# Designing a minibinder against a muconolactone isomerase domain

How do you cover a patch of protein where greasy and polar chemistry sit side by side? At this site on a muconolactone isomerase domain-containing protein from Oceanicoccus, aromatic rings and methionines mingle with histidines, amides and positive charges. A binder has to shield the nonpolar surface from water without leaving buried polar groups short of partners.

The target sequence: MFIVTMTLKPVPHDVYMKRGKAENEYTQSLMASGVISQFYVTENHRHYWIVFDVESEQVLEKKLQGFPLYSYFEYKFEKVIDMVAAVAGGLTDPNLE

The starting design, a helical minibinder of 85 residues: SILEEAKEYVRKKFDEVVEEYEEEGFEDLSDEELREAFEYEMFYVLAYFGFIFNSDELYEKLYEFVQELLDEVLKKRRKKKKKKK

Structure prediction before any mutation:
């Protein structure tokens, strides 16, 4: 599981008209499959917080490179643990280590 | 309608950018530079609506609306410049 923090570089109108539909469809496909499990945008729409439920950094980078607007991304990522799920799992299965 | 609600939101965000422009005094920018700055500032709001409604048509209609608002701002700016000399 990885959290990605991202901003978009300015996307020219003509580039958005060429790629925007594919960008939205790809993003929605990742949400529907559970690859993207959480997706937040700041109220000013400038900054994104996206949780990817993938096994490795290599899979994450491959998924990110699939975005039609990838060349406009500025991002960082970090491997994370879902602490809410971890606590709930410990409460329901005392044999987990 | 979705379009009219989106236009209300876009106008509010556009007016915020106009207010920032008036406070910071971007008077030295050309009309073209000002248009580019507003298009940059407004892109993110338009893309947000294009995404959540999965609609290139909504994005494009909102883009056209922003261009209409910009035309009004630029007309007022040219009028003010003529009065100031």
């Amino acid at each position: 599981m990885f959290i990605v923090t991202m901003t978009l570089k300015p996307v020219p109108h003509d580039v958005y008209m060429k790629r925007g539909k594919a960008e939205n469809e790809y993003t929605q496909s990742l949400m529907a499959s559970g690859v993207i499990s959480q997706f937040y945008v700041t109220e000013n729409h400038r900054h994104y917080w996206i949780v990817f439920d993938v096994e490795s950094e290599q899979v994450l980078e491959k998924k990110l490179q699939g975005f039609p607007l990838y060349s406009y991304f500025e991002y960082k990522f970090e491997k994370v643990i879902d602490m809410v799920a971890a606590v709930a799992g410990g409460l329901t299965d005392p044999n987990l280590e | 309608s979705i379009l009219e609600e989106a236009k209300e939101y876009v106008r509010k965000k556009f007016d915020e950018v106009v207010e920032e422009y008036e406070e910071e005094g971007f008077e030295d920018l050309s009309d073209e530079e000002l248009r580019e700055a507003f298009e940059y500032e407004m892109f993110y709001v338009l893309a947000y609506f294009g995404f959540i409604f999965n609609s290139d048509e909504l994005y494009e209609k909102l883009y056209e609306f922003v261009q209409e608002l910009l035309d009004e701002v630029l007309k007022k700016r040219r009028k003010k410049k003529k009065k100031k000399k």

The binder meets the target mainly through its second and third helices. In each trial, a script makes one or more replacements in the working design, meaning the best design so far, and the result is compared with that design. All structures and outcomes here are model predictions, and none comes from an experiment.

Trial 1. V45L lengthens a side chain on the binder's second helix, where Val45 rests against His45 in a target loop. Predicted binding is stronger, and the replacement enters the working design. Leu45 only grazes the histidine, and the binder's Tyr9 loses its hydrogen bond to that residue, so the contacts do not explain the gain. One possibility is that leucine suits a helix better than valine, which branches close to the backbone.

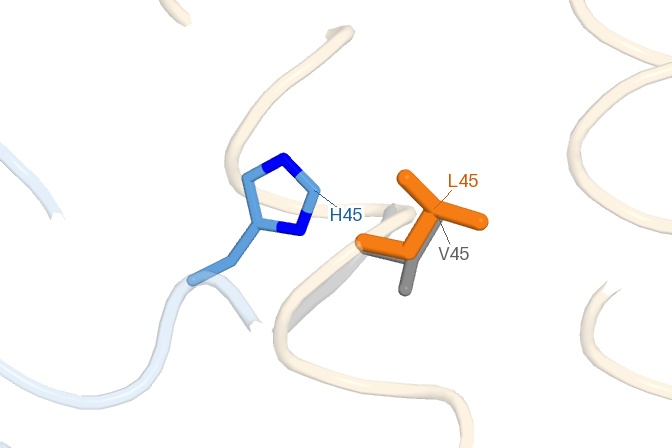
V45L beside target His45, with the old side chain in gray, the new one in orange and the target's residues in blue. These views use one predicted model apiece and draw its polar contacts as dashes; only those that persist from model to model count as bonds in the text.

Trial 2. F51A removes a ring from the second helix that lies against the target's Asn24, Thr27, Gln28 and Phe39. The variant scores below the working design, so Phe51 stays. Alanine makes only faint contact with Asn24 and Gln28 and no longer reaches the others. A methyl group is probably too small to cover this patch, which spans a target helix and a strand.

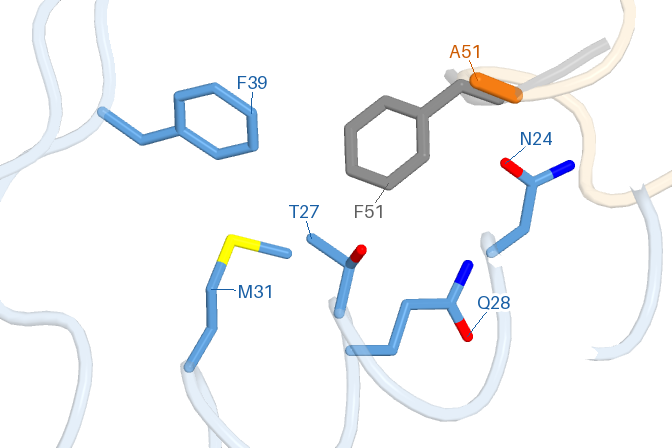
F51A with target Asn24, Thr27, Gln28, Met31 and Phe39.

Trial 3. F43L+Y59R alters both main binding helices. The binder's Phe43 touches target Leu8, Val11 and Tyr16, while its Tyr59 lies against target His13, Tyr16 and Met17 and hydrogen-bonds to that histidine. Predicted binding is far weaker, and the pair is dropped. No reliable bound arrangement emerges, so there are no new contacts to inspect. Losing both rings and bringing a charge to a largely nonpolar surface could be responsible, but the trial cannot separate the two replacements.

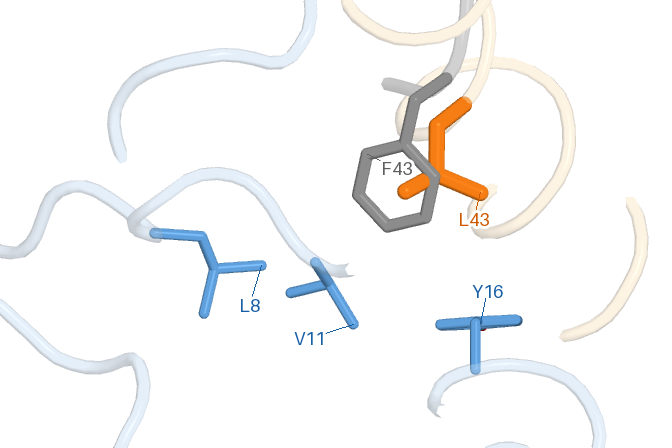
The F43L replacement with target Leu8, Val11 and Tyr16.

Trial 4. Y63A trims the binder's Tyr63, a third-helix residue that leans on target His13. This is expected to hurt, and the tyrosine is retained. Ala63 hardly reaches the histidine, which suggests that a broad side chain here supplies useful cover for its ring.

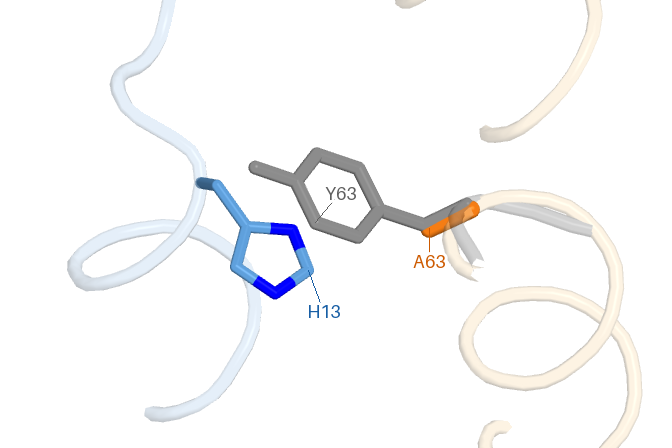
Y63A next to target His13.

Trial 5. L45Q puts an amide in place of the binder's Leu45, which only brushes target His45. Predicted binding is essentially unchanged, and leucine stays. Gln45 settles against His45 and hydrogen-bonds both to it and to the backbone of target Asn44, while the binder's Tyr9 gains contact with His45. The new bonds may simply repay the cost of taking these polar groups out of water.

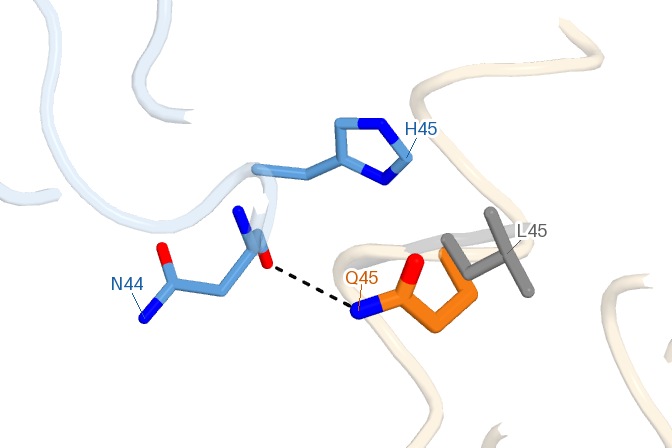
L45Q with target Asn44 and His45.

Trial 6. Y44D places a short acid on the second helix, where Tyr44 contacts target Leu8, His45 and Arg46 and hydrogen-bonds to the Leu8 backbone. The replacement is computed to be unfavorable and is set aside. Asp44 still touches His45 and Arg46, and the binder's Leu45 now rests against His45, but the links from position 44 to Leu8 vanish. A negative charge near arginine apparently cannot make up for the reach of tyrosine.

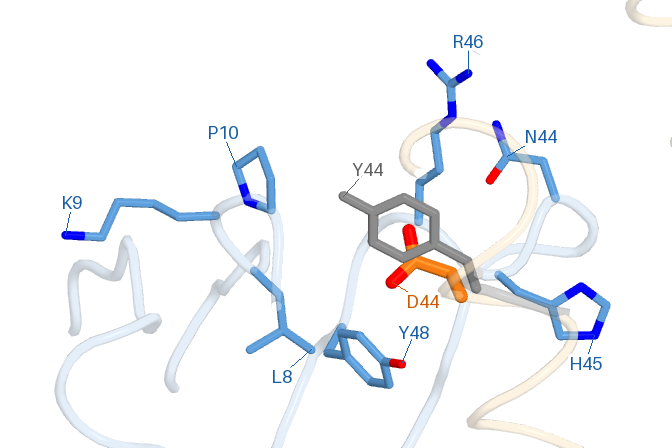
Y44D among target Leu8, Lys9, Pro10, Asn44, His45, Arg46 and Tyr48.

Trial 7. F43R+L45F changes two second-helix residues: Phe43, which sits against target Leu8, Val11 and Tyr16, and Leu45, which skims target His45. The variant scores far below the working design and is discarded. The prediction cannot place this binder on the target with confidence. Arginine may be poorly suited to the nonpolar surroundings of position 43, or the new ring may crowd position 45, but neither is tested alone.

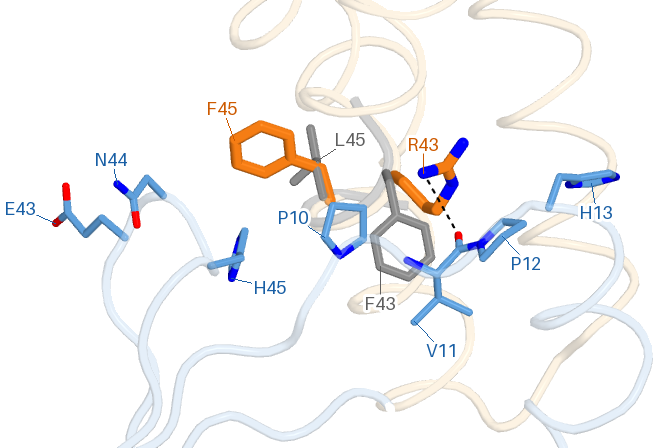
F43R+L45F with target Pro10 through His13 and Glu43 through His45.

Trial 8. D56M swaps an acid for a flexible, nonpolar side chain on the third helix, where Asp56 has only a glancing contact with target Lys21. The result is expected to be a stronger binder and becomes the working design. Met56 stretches along a target helix, touching Tyr16, Met17, Gly20 and Lys21. Covering this surface is probably worth more than any attraction between the aspartate and the lysine.

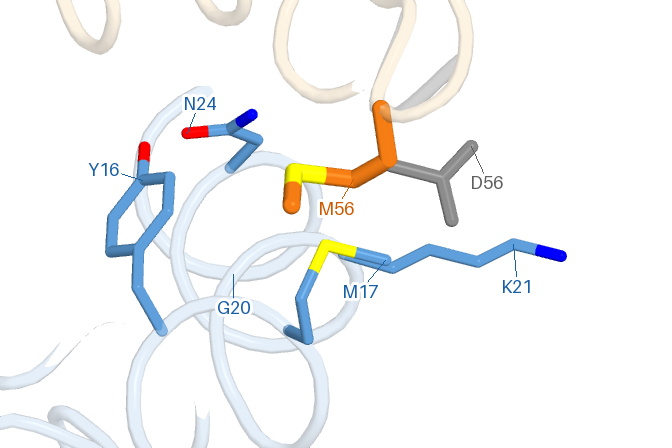
D56M with target Tyr16, Met17, Gly20, Lys21 and Asn24.

Trial 9. A47I+G50A enlarges two small residues on the second helix. Ala47 rests on target Tyr16, and Gly50 just reaches target Asn24. The pair is computed to be favorable, and both replacements are carried forward. Ile47 keeps the Tyr16 contact, while Ala50 lightly touches Tyr16 and Asn24. Elsewhere, the binder's Phe51 gains target Met31 and its Phe43 loses target Leu8. A snugger fit or a steadier helix without glycine could contribute, though the credit cannot be assigned to either replacement.

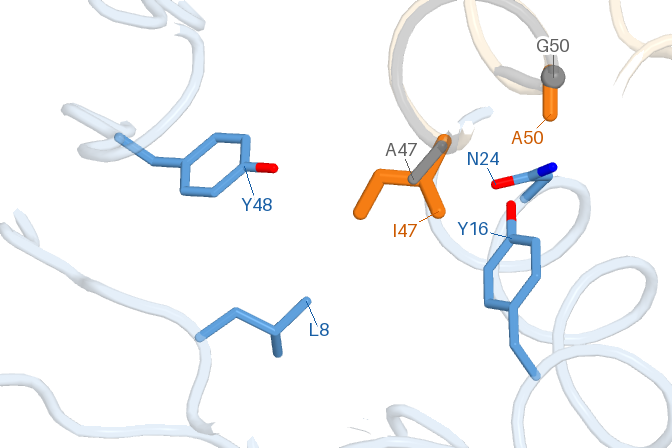
A47I+G50A with target Leu8, Tyr16, Asn24 and Tyr48.

Trial 10. E5A removes a charge from the binder's first helix, where Glu5 has no lasting contact with the target. The variant scores about level with the working design and is not adopted. Ala5 makes no lasting contact either, so this position likely has little bearing on the interface.

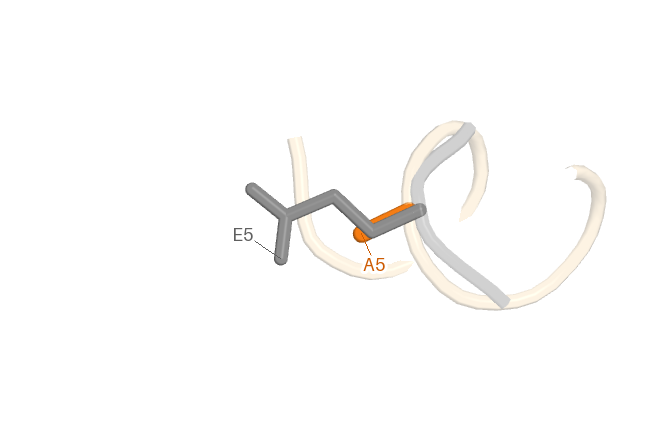
E5A, with no target residue near enough to be drawn.

Trial 11. Y59L replaces the third-helix tyrosine that hydrogen-bonds to target His13 and lies across His13, Tyr16 and Met17. Predicted binding is weaker, so Tyr59 remains. Leucine holds on to Tyr16 and Met17 but loses His13 entirely, although the binder's Phe43 regains target Leu8. Nonpolar bulk alone seems insufficient where tyrosine offers the histidine both a ring and a hydrogen bond.

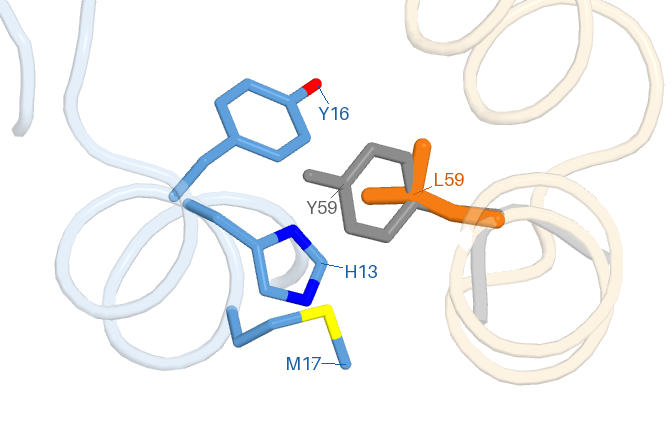
Y59L with target His13, Tyr16 and Met17.

Trial 12. F51L puts a smaller hydrophobic residue in place of the binder's Phe51, which now contacts target Asn24, Thr27, Gln28, Met31 and Phe39. The replacement is computed to be roughly neutral, and the working design keeps phenylalanine. Leu51 covers Asn24, Thr27 and Phe39, and its backbone hydrogen-bonds to Gln28. Set beside the alanine of trial 2, this suggests that the position needs nonpolar bulk but can do without a ring.

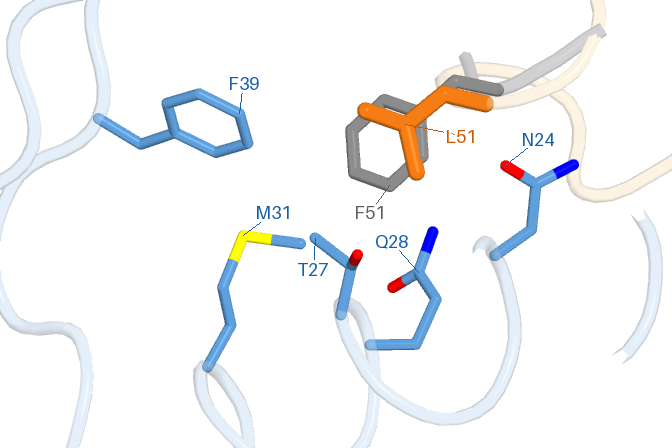
F51L with target Asn24, Thr27, Gln28, Met31 and Phe39.

Trial 13. K13E reverses a charge on the binder's first helix, where Lys13 makes no persistent target contact. Predicted binding holds about steady, and lysine stays. Glu13 does not engage the target either. Target Arg46 gains a hydrogen bond with the backbone of binder Glu41 and loses one with binder Tyr40, an exchange that may roughly cancel out.

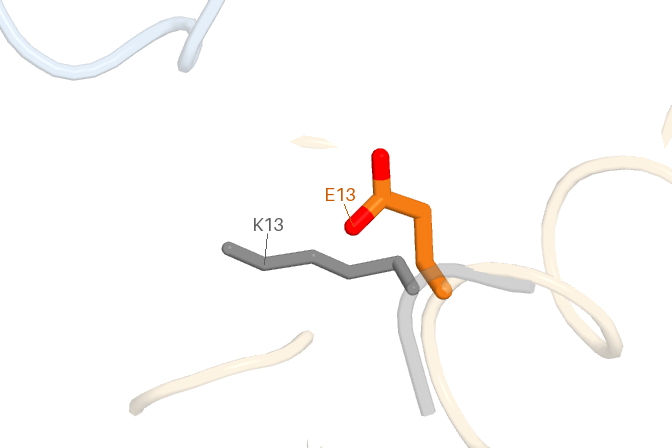
K13E, with no target residue close enough to show.

Trial 14. M56L shortens the binder's Met56, which runs along target Tyr16, Met17, Gly20 and Lys21. This is expected neither to help nor to hurt, so methionine is retained. Leu56 keeps only Tyr16 and Met17, while the backbone of binder Ala50 gains a hydrogen bond to target Asn24. The benefit in trial 8 may therefore come mostly from nonpolar contact with Tyr16 and Met17, which either side chain provides.

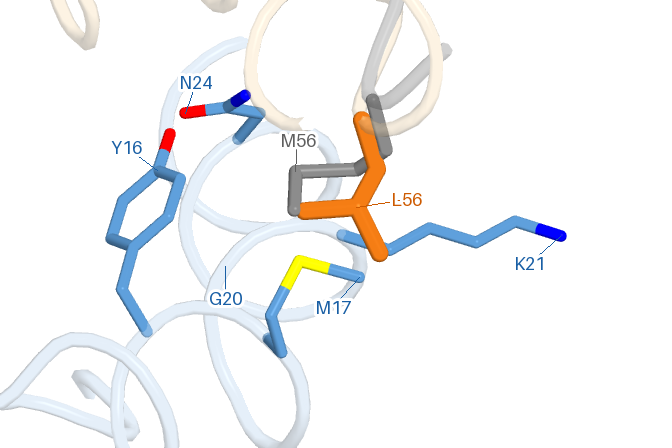
M56L with target Tyr16, Met17, Gly20, Lys21 and Asn24.

Trial 15. F43Y adds a hydroxyl to the binder's Phe43, whose ring lies against target Val11 and Tyr16. The variant is expected to be a weaker binder and is not kept. Tyr43 trades those contacts for target Pro10 and hydrogen bonds to the backbone of target Leu8 and Lys9, and the binder's Phe51 loses target Met31. Accommodating the polar hydroxyl may disturb the fit at a cost that the new bonds do not recover.

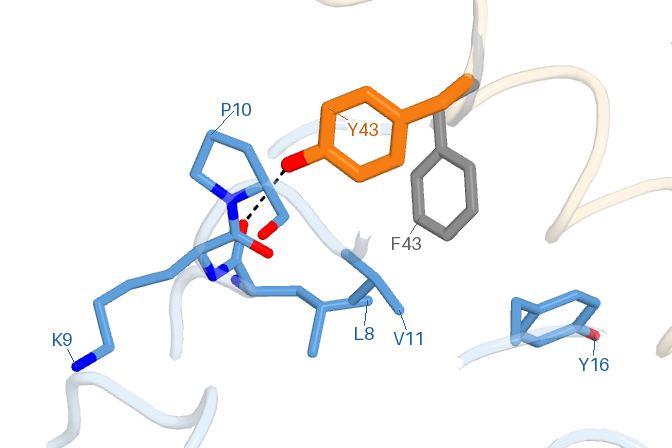
F43Y with target Leu8, Lys9, Pro10, Val11 and Tyr16.

Trial 16. F43I exchanges the same ring, with its contacts to target Val11 and Tyr16, for a branched hydrocarbon. The variant scores about the same as the working design, which keeps Phe43. Ile43 only grazes Val11, but the binder's Ile47 now touches that valine. The backbone of binder Ala50 gains a hydrogen bond to target Asn24, while binder Tyr40 loses its bond to target Arg46. A smaller nonpolar residue appears tolerable, perhaps because Ile47 takes over part of its job.

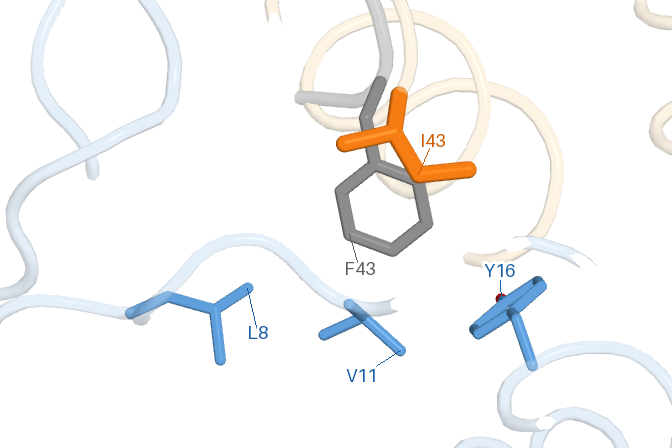
F43I with target Leu8, Val11 and Tyr16.

Trial 17. F51D introduces an acid where the binder's Phe51 spans target Asn24, Thr27, Gln28, Met31 and Phe39. The replacement is computed to be highly unfavorable and is dropped. Asp51 retains only slight contact with Asn24 and Gln28, much as alanine did on an earlier working design. The larger penalty here plausibly reflects a charge partly cut off from water, on top of the lost nonpolar cover.

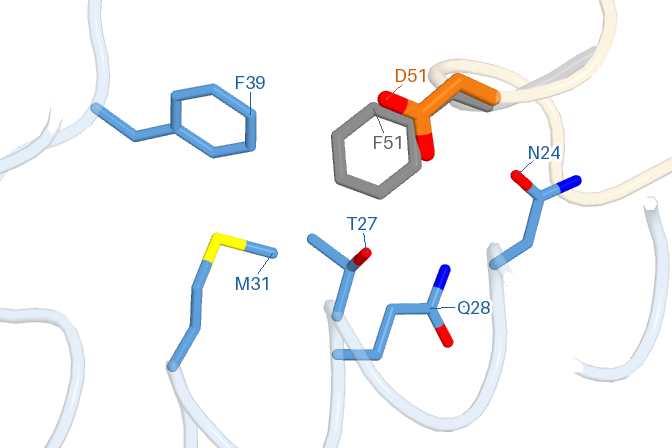
F51D with target Asn24, Thr27, Gln28, Met31 and Phe39.

Trial 18. Y59I puts isoleucine in place of the binder's Tyr59, which touches target His13, Tyr16 and Met17 and hydrogen-bonds to the histidine. Predicted binding is much weaker, and tyrosine stays. Like leucine in trial 11, Ile59 keeps Tyr16 and Met17 and loses His13, while binder Phe43 regains target Leu8. These contacts do not explain why isoleucine fares worse, though its branching near the backbone may fit this spot poorly.

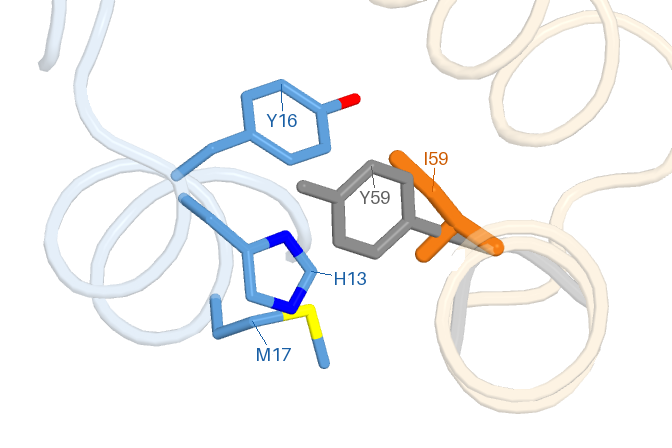
Y59I with target His13, Tyr16 and Met17.

Trial 19. Y48K+Y63F changes the binder's Tyr48, which contacts target Val41 and His45 from the second helix, and its Tyr63, which rests on target His13. Together the replacements are expected to hurt, and neither is adopted. Lys48 keeps His45 but loses Val41, whereas Phe63 preserves the His13 contact. That makes position 48 the likelier cause, although the paired change cannot establish it.

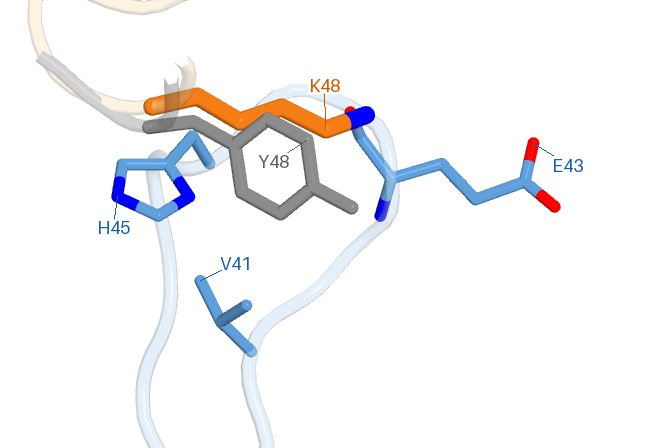
The Y48K replacement with target Val41, Glu43 and His45.

The best design overall is the working design from trial 9, which carries V45L+A47I+G50A+D56M. It scores far above the starting design, and its interface is predicted with confidence.

Its sequence: SILEEAKEYVRKKFDEVVEEYEEEGFEDLSDEELREAFEYEMFYLLIYFAFIFNSMELYEKLYEFVQELLDEVLKKRRKKKKKKK

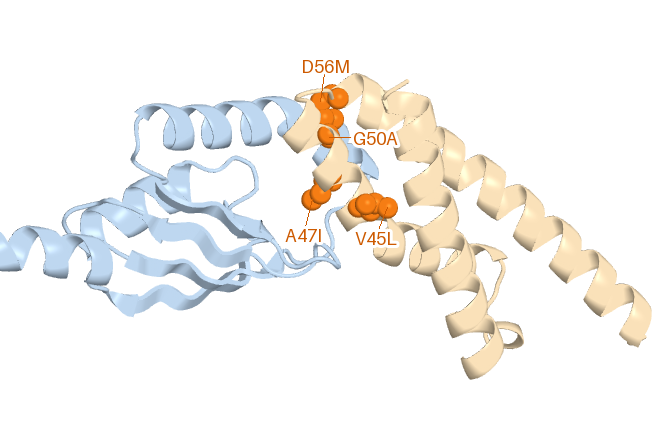
The whole final complex, with the target in pale blue, the binder in pale orange and the side chains that differ from the start as orange spheres.

For this target, the predictions favor a binder that spreads nonpolar side chains over the target's Tyr16 and Met17 and places aromatic ones beside its histidines. On the binder's third helix, that means methionine or leucine at 56, tyrosine at 59 to hydrogen-bond with target His13, and probably a ring at 63. On the second helix, they favor phenylalanine or isoleucine at 43, Tyr44 reaching to target Leu8, and phenylalanine or leucine at 51 over target Thr27 and Phe39. They also favor leucine or glutamine at 45, Ile47 and Ala50 as a pair, and tentatively keeping the binder's Tyr48. The salt bridge from binder Glu41 to target Arg46 is present at both start and finish, but its worth is untested.

The predictions argue against alanine at binder positions 51 and 63, aspartate at 44 and especially 51, leucine or isoleucine at 59, and tyrosine at 43. Positive charges at 43, 48 and 59 are suspect, though each appears only in a paired trial. Extra hydrogen bonds do not by themselves strengthen predicted binding here, and the better prospect is to add nonpolar cover while keeping the tyrosines that already engage the target.